A tryptophan, flanked by a proline and an alanine, sits in a loop of an ACB domain-containing protein from Sar. That loop and the start of the following helix form the site addressed here by an antibody Fv. All structures and changes in binding come from computation rather than measurement.

Target sequence: MSSKAELLLLSDEDLQKKFDEAVKTVKEGPPDPSQTNETKLTVYGLYKQATVGDNSEKAPWAVKVVAKAKWDAWMKQKGKSKNEAMAEYIVNVVKGMDV

Starting Fv: VH: EVQLVESGGGLVQPGRSLRLSCTTSGFTFSDYIMSWFRQAPGKGLEWVGFILTKANSYTAEYAAFVKGRFTISRDDSRSIAYLQMTSLKPEDTAVYYCSRIDEKNGRVEYWGQGTLVTVSS VL: DILMTQTPLSLSVTPGQPASISCKSSQSLVDDDGISELYWYLQKPGQSPQLLIYEASNRASGVPERFSGSGSGTDFTLKIRRVEAEDVGVYYCMQGLYSPPTFGQGTKVEIK

A model of the two together, with the target as the first chain:
Amino acid sequence: MSSKAELLLLSDEDLQKKFDEAVKTVKEGPPDPSQTNETKLTVYGLYKQATVGDNSEKAPWAVKVVAKAKWDAWMKQKGKSKNEAMAEYIVNVVKGMDV
Amino acid sequence: EVQLVESGGGLVQPGRSLRLSCTTSGFTFSDYIMSWFRQAPGKGLEWVGFILTKANSYTAEYAAFVKGRFTISRDDSRSIAYLQMTSLKPEDTAVYYCSRIDEKNGRVEYWGQGTLVTVSS
Amino acid sequence: DILMTQTPLSLSVTPGQPASISCKSSQSLVDDDGISELYWYLQKPGQSPQLLIYEASNRASGVPERFSGSGSGTDFTLKIRRVEAEDVGVYYCMQGLYSPPTFGQGTKVEIK
Repeated sequence: MSSKAELLLLSDEDLQKKFDEAVKTVKEGPPDPSQTNETKLTVYGLYKQATVGDNSEKAPWAVKVVAKAKWDAWMKQKGKSKNEAMAEYIVNVVKGMDV
Repeated sequence: EVQLVESGGGLVQPGRSLRLSCTTSGFTFSDYIMSWFRQAPGKGLEWVGFILTKANSYTAEYAAFVKGRFTISRDDSRSIAYLQMTSLKPEDTAVYYCSRIDEKNGRVEYWGQGTLVTVSS
Repeated sequence: DILMTQTPLSLSVTPGQPASISCKSSQSLVDDDGISELYWYLQKPGQSPQLLIYEASNRASGVPERFSGSGSGTDFTLKIRRVEAEDVGVYYCMQGLYSPPTFGQGTKVEIK
């Protein structure tokens, strides 16, 4: 499996293809028992950073604990390029699948 | 019967402190987020802040106007929530309400009767 | 902060006639589950606020059927089919999606 550094050497097209495959794996595959709530949130934040960019949404009222945690996870990725977020997403999804 | 009763209000001079209490009964206090709202005389409603449950590390959040002057705390063993107010200003004059919030749906359904805080020279 | 604009700000109603109150938010209140996080409260004279409607259209427990809420996104309406004397007070909408939660200015309902 490729490291983040190796993934960032790919063409934009090839990186996008691997990202799309990883997203499909998360969306359509069985639940990954190795993922904690924290790792699920990191994967969510990287997905949003890769597909939308920096979080510019207003913070949810934190009585909605899950919504706030998602918002925070996306905000934590602020400043990463699209390609960097894609590469990190792939690494996080593949690591969970290797166990 | 769900009950929330605020107390501790009164007349205070600017710059002084007050602690408000919200004494509750009729529900499992530790399961609920506790929140404070206020209403200046003749004005609308304004959120002050909340404190989450033990499961969420008792995290508290505050409206911007608080500016570090108010602290919300809770005592789950006594079923009481507190609002510690310091550096009070005339614009803090209001009826203060406590409420509980169901963390599953965010619904603010039950409110106390309120306690009046008047900040005046 | 999300601005909540209520219209009208005051309303005088003949008993038995309908009343309608509009609430507009400066931003969509639809959450990730497709639910509008919009709430209606009544504050009767000398009382604390009481929840009437949650999530735009659901009546809270014990609220009479003459109250109904509608709308989604940014535009919401509270309707009272036939106003009764006990319905006097100030009606507030509140958004509960974004921090801080914010209220409309209130609509005072009086009996003619």

Numbering runs sequentially along each chain rather than by an antibody scheme. Binder residues carry the prefix VH or VL, and target residues carry none. The loop spans K58 to K64, with W61 at its centre, and V65 and V66 are helical. Each round mutates the reference, the best design so far.

In round 1, the binder is changed by VH F50W. What follows for binding is a large predicted impairment. In CDR-H2, VH F50 lies against W61, A62 and V63, whereas the mutant cannot be placed on the target with confidence. The larger indole probably overfills a space that suits a phenyl ring.

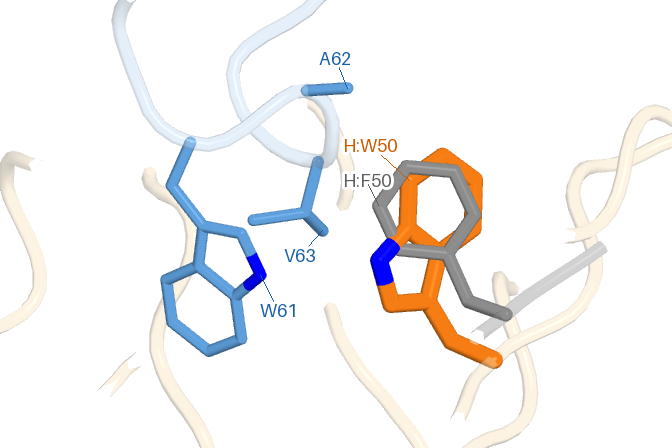
VH F50W beside W61, A62 and V63, with the old side chain gray, the new one orange and target residues blue. The close-ups each come from a single predicted structure, whose polar contacts are dashed; the text counts only contacts that most of the models share.

In round 2, VH V108I seems to diminish predicted affinity. Valine and isoleucine both touch W61 from this CDR-H3 position, so the contacts do not explain the loss. The extra carbon may crowd the ring.

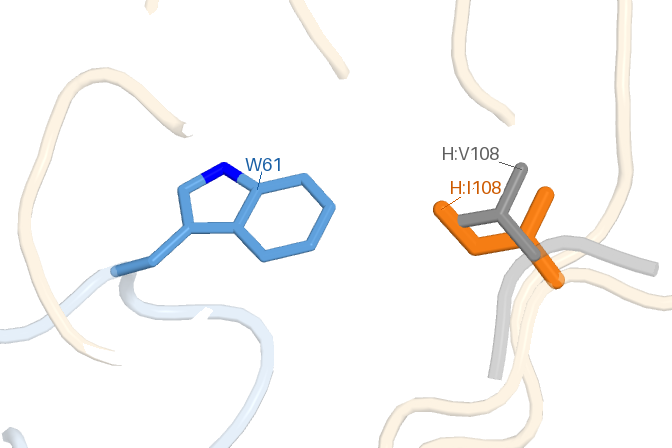
VH V108I beside W61.

Round 3 pairs VL G96F with VL S99L, a large predicted loss for binding. In the reference CDR-L3, VL G96 only grazes W61, while VL S99 rests against it and makes a backbone-to-backbone hydrogen bond with A59. The mutant has no dependable binding geometry. Added bulk near W61 is a plausible cause, though neither mutation can be singled out.

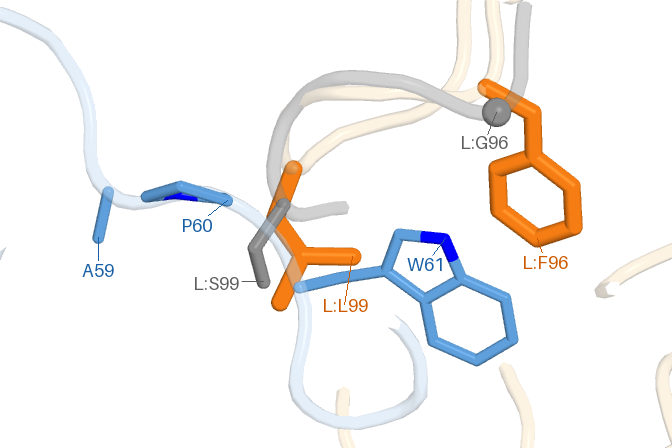
VL S99L and VL G96F near A59, P60 and W61.

Round 4 combines VL G96E and VL P101S, and the expected effect on affinity is detrimental. VL P101 in CDR-L3 normally presses its ring against W61, but the mutant's placement is uncertain. Trading that ring for a hydroxyl could be costly, as could putting a charge where glycine skirts the tryptophan.

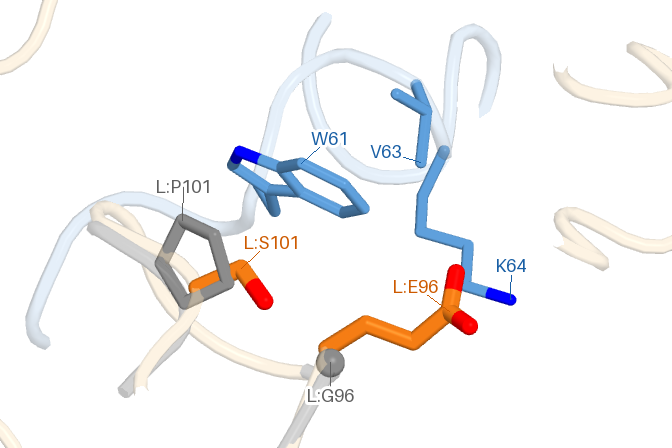
VL G96E and VL P101S near W61, V63 and K64.

In silico, round 5's VH V108E and VL Y98A should lower affinity sharply. The valine contacts W61, and the CDR-L3 tyrosine lies along K58. No reliable complex emerges for the mutant. A carboxylate is a poor substitute for a nonpolar contact, and alanine offers lysine little surface, so either could be responsible.

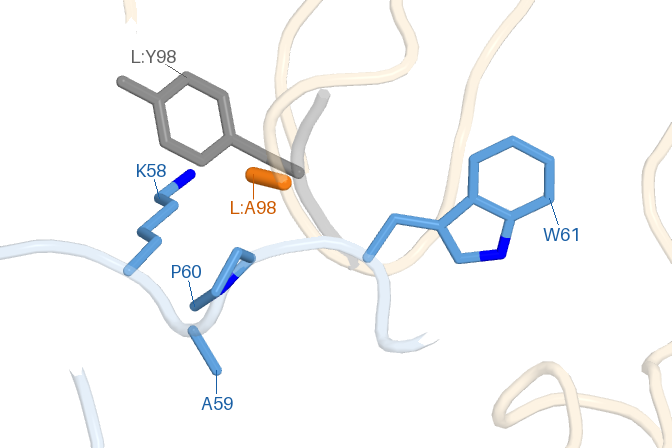
VL Y98A near K58, A59, P60 and W61.

For the round 6 variant, VH N56R with VH N105S, predicted affinity falls relative to the reference. VH 56 in CDR-H2 still touches V65, VH 105 in CDR-H3 keeps its backbone hydrogen bond to K64, and VH E103 gains contact with V65. These contacts leave the decline unexplained, although added positive charge may be unwelcome at a site bearing lysines.

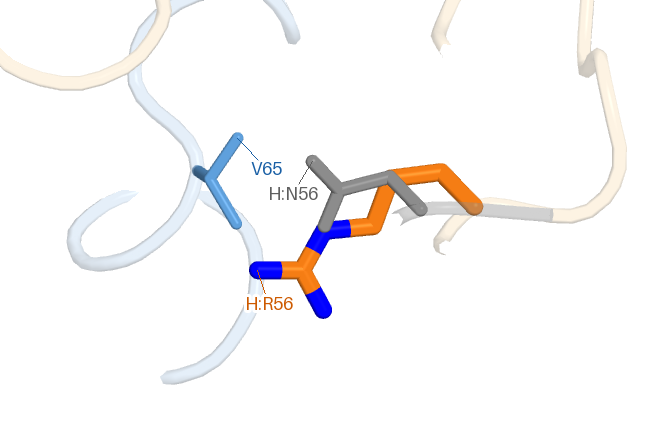
VH N56R beside V65.

Round 7 changes the binder by VH N105R alone, with no net effect predicted. The hydrogen bond to K64 persists. Because it uses the backbone, the identity of the side chain probably matters little.

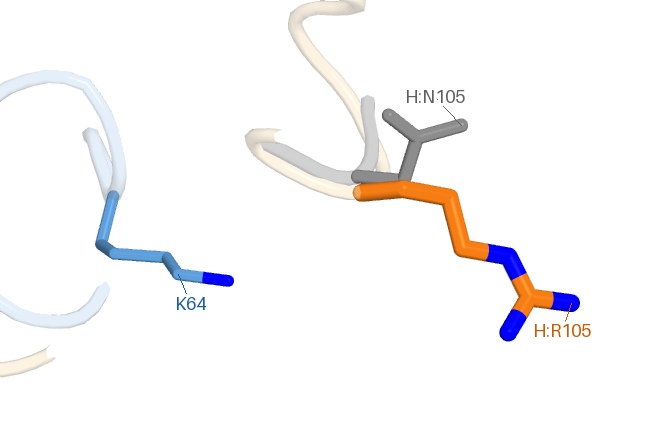
VH N105R beside K64.

In round 8, VH F50W with VL E37W seems to diminish computed affinity greatly. The mutations remove the phenyl ring against W61, A62 and V63 and the CDR-L1 glutamate that forms a salt bridge with K64. The bound arrangement becomes uncertain. Since VH F50W alone has a similar effect, the value of the salt bridge cannot be read from this pair.

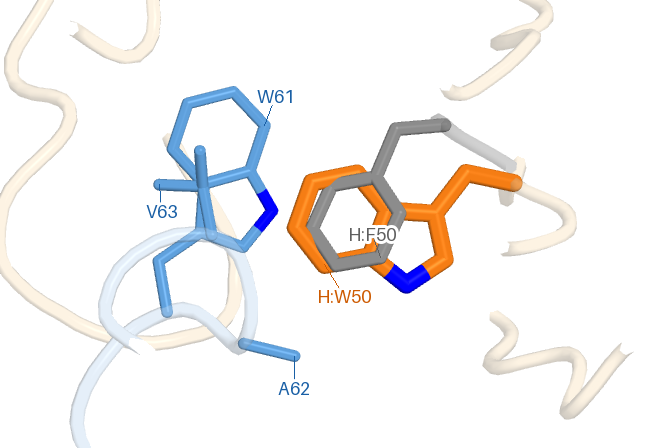
VH F50W beside W61, A62 and V63.

Round 9, VH L52K with VH G106Y, is a predicted loss for binding. Both original residues, in CDR-H2 and CDR-H3 respectively, only brush the target. The new lysine touches A62 and hydrogen-bonds to its backbone, the tyrosine meets V63 and K64, and VL E37 settles against K64. However, VH N56 loses V65. The new contacts may come at the price of a poorer overall fit.

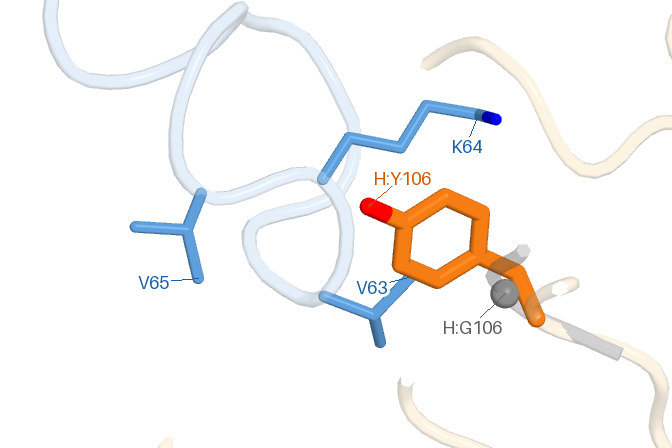
VH G106Y near V63, K64 and V65.

Round 10 tests VL P101M, and its expected effect on affinity is strongly detrimental. Proline's contact with W61 gives way to a complex that cannot be modelled confidently. Methionine is also nonpolar, which suggests that proline's compact shape, or its restraint on CDR-L3, is what counts.

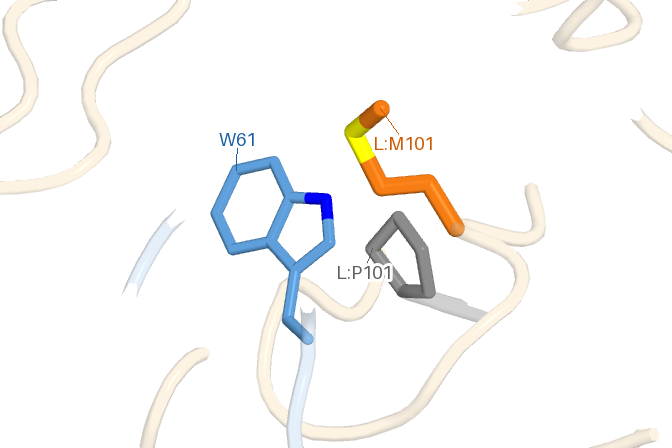
VL P101M beside W61.

In silico, round 11's VH G106S and VL S99D should raise affinity. The new serine rests against K64, which glycine only skimmed. The aspartate gives up contact with W61 but keeps the backbone bond to A59. VH L52 now reaches V65, and VL E37 lies against K64. Serine may fill a small gap, and aspartate may complement the site's lysines, though it forms no salt bridge. The credit cannot be divided, and both mutations enter the reference.

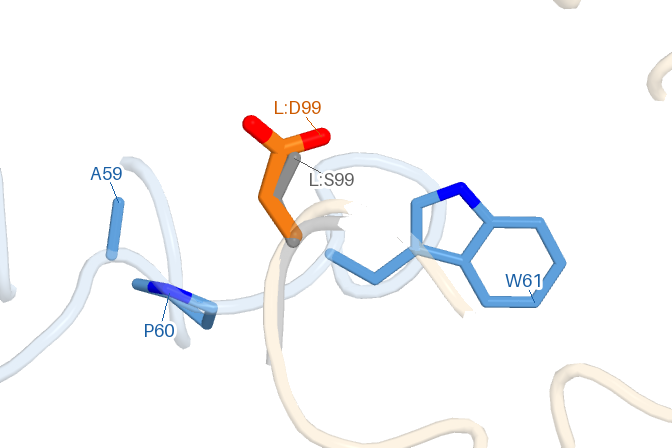
VL S99D near A59, P60 and W61.

For the round 12 variant, VH K104N, predicted affinity rises relative to this new reference. The CDR-H3 lysine has no lasting contact with the target. Asparagine makes a backbone-to-backbone hydrogen bond with V63, bonds to the backbone of V65 and V66, and rests against V66. VH S106 also shifts from K64 to W61. A short, neutral amide appears well suited to the start of a helix, where backbone groups lack their usual partners. The mutation is carried forward.

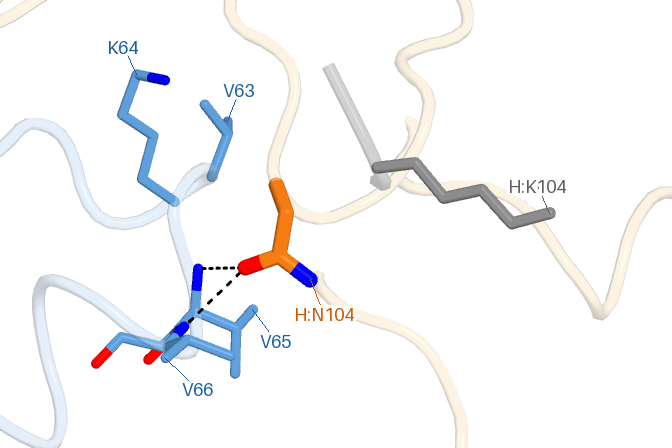
VH K104N near V63, K64, V65 and V66, with the old binder laid onto the new pose.

Round 13 changes the binder by VH A55K and VH N105S, and no net effect on binding is predicted. VH 55 in CDR-H2 makes no steady contact as either residue, and VH 105 now only grazes V63, whether asparagine or serine. Both seem peripheral, and the reference stands.

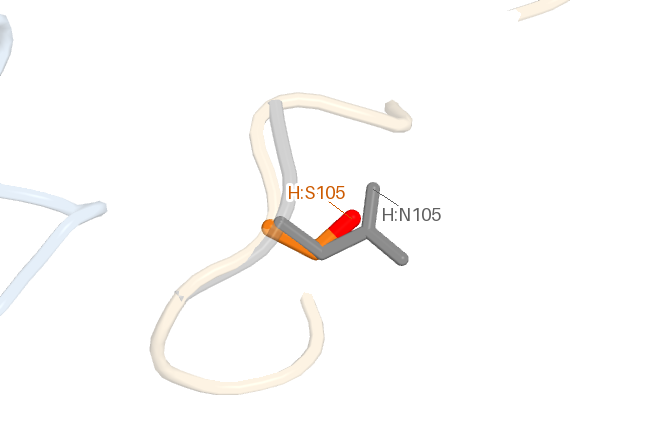
VH N105S, with no target residue close enough to be drawn.

In round 14, VH N104K with VL Y98T seems to diminish predicted affinity severely. Restoring lysine erases the hydrogen bonds to V63, V65 and V66, and VH S106 returns from W61 to K64. Threonine loses tyrosine's contact with K58 and merely brushes A59, P60 and W61, while VL I2 also loses K58. The drop exceeds the gain in round 12, suggesting that the tyrosine matters too.

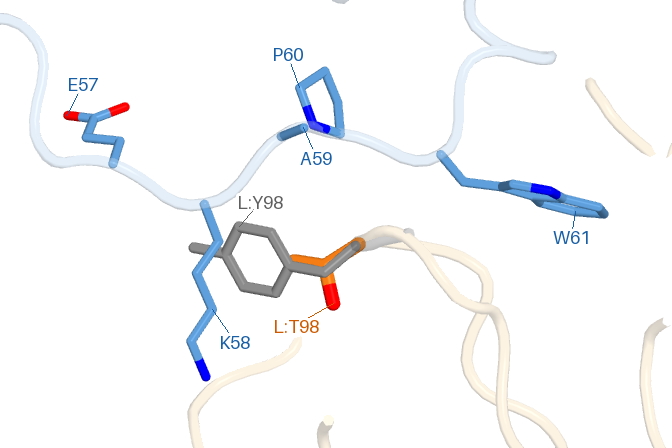
VL Y98T near E57, K58, A59, P60 and W61.

Round 15, VH N56Y, is predicted to be binding-neutral, and the reference is unchanged. Tyrosine touches V65 as asparagine does, so this position appears to accept bulk without profiting from it.

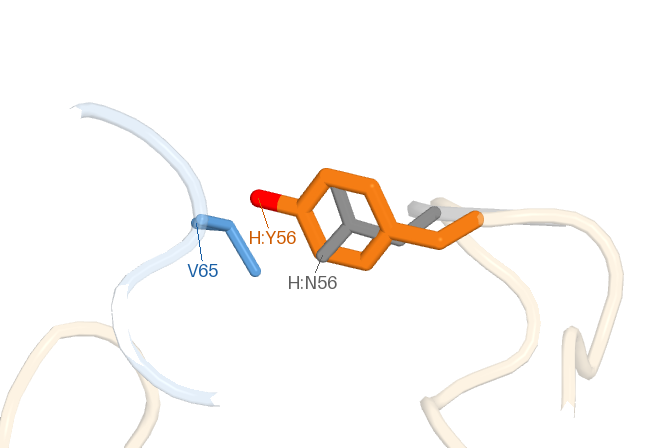
VH N56Y beside V65.

Round 16 introduces VH I101W, whose expected effect on affinity is strongly detrimental. The CDR-H3 isoleucine fits against W61 and V63, whereas the mutant yields no trustworthy complex. As at VH 50, an indole is probably too large.

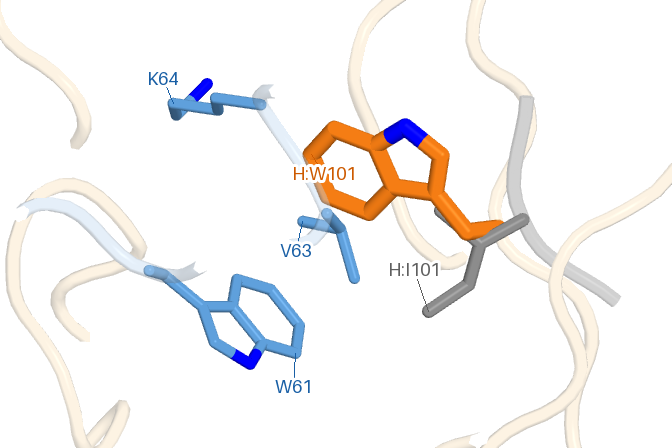
VH I101W near W61, V63 and K64.

The best design is that of round 12, carrying VH K104N, VH G106S and VL S99D. Its predicted binding is far better than that of the starting Fv, and its modelled interface is moderately confident.

Final Fv: VH: EVQLVESGGGLVQPGRSLRLSCTTSGFTFSDYIMSWFRQAPGKGLEWVGFILTKANSYTAEYAAFVKGRFTISRDDSRSIAYLQMTSLKPEDTAVYYCSRIDENNSRVEYWGQGTLVTVSS VL: DILMTQTPLSLSVTPGQPASISCKSSQSLVDDDGISELYWYLQKPGQSPQLLIYEASNRASGVPERFSGSGSGTDFTLKIRRVEAEDVGVYYCMQGLYDPPTFGQGTKVEIK

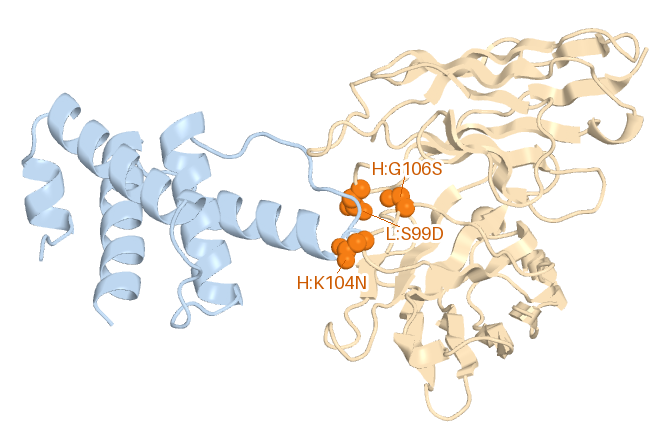
The whole final complex, with the target pale blue, the binder pale orange and side chains that differ from the start as orange spheres.

The predictions favor a close, largely nonpolar enclosure for W61 and V63, built from VH I33, VH W47, VH F50, VH I101, VH V108 and VL P101. They favor keeping phenylalanine at VH 50, isoleucine at VH 101, valine at VH 108 and proline at VL 101, since a larger residue at any of these lowers computed affinity. VL G96 is likewise best left alone, although it is only tested in pairs.

Around this core, the models favor hydrogen bonds to the target's backbone: VL D99 to A59, VL L97 to W61 and, most clearly, asparagine rather than lysine at VH 104 for V63, V65 and V66. A small serine at VH 106 and aspartate at VL 99 are favored as a pair. The preferred design also keeps an aromatic VL Y98 along K58 and an acidic VL E37 opposite K64, while VH 55, VH 56 and VH 105 allow some variation. The chief things to avoid are extra bulk around W61 and the loss of the amide at the start of the helix.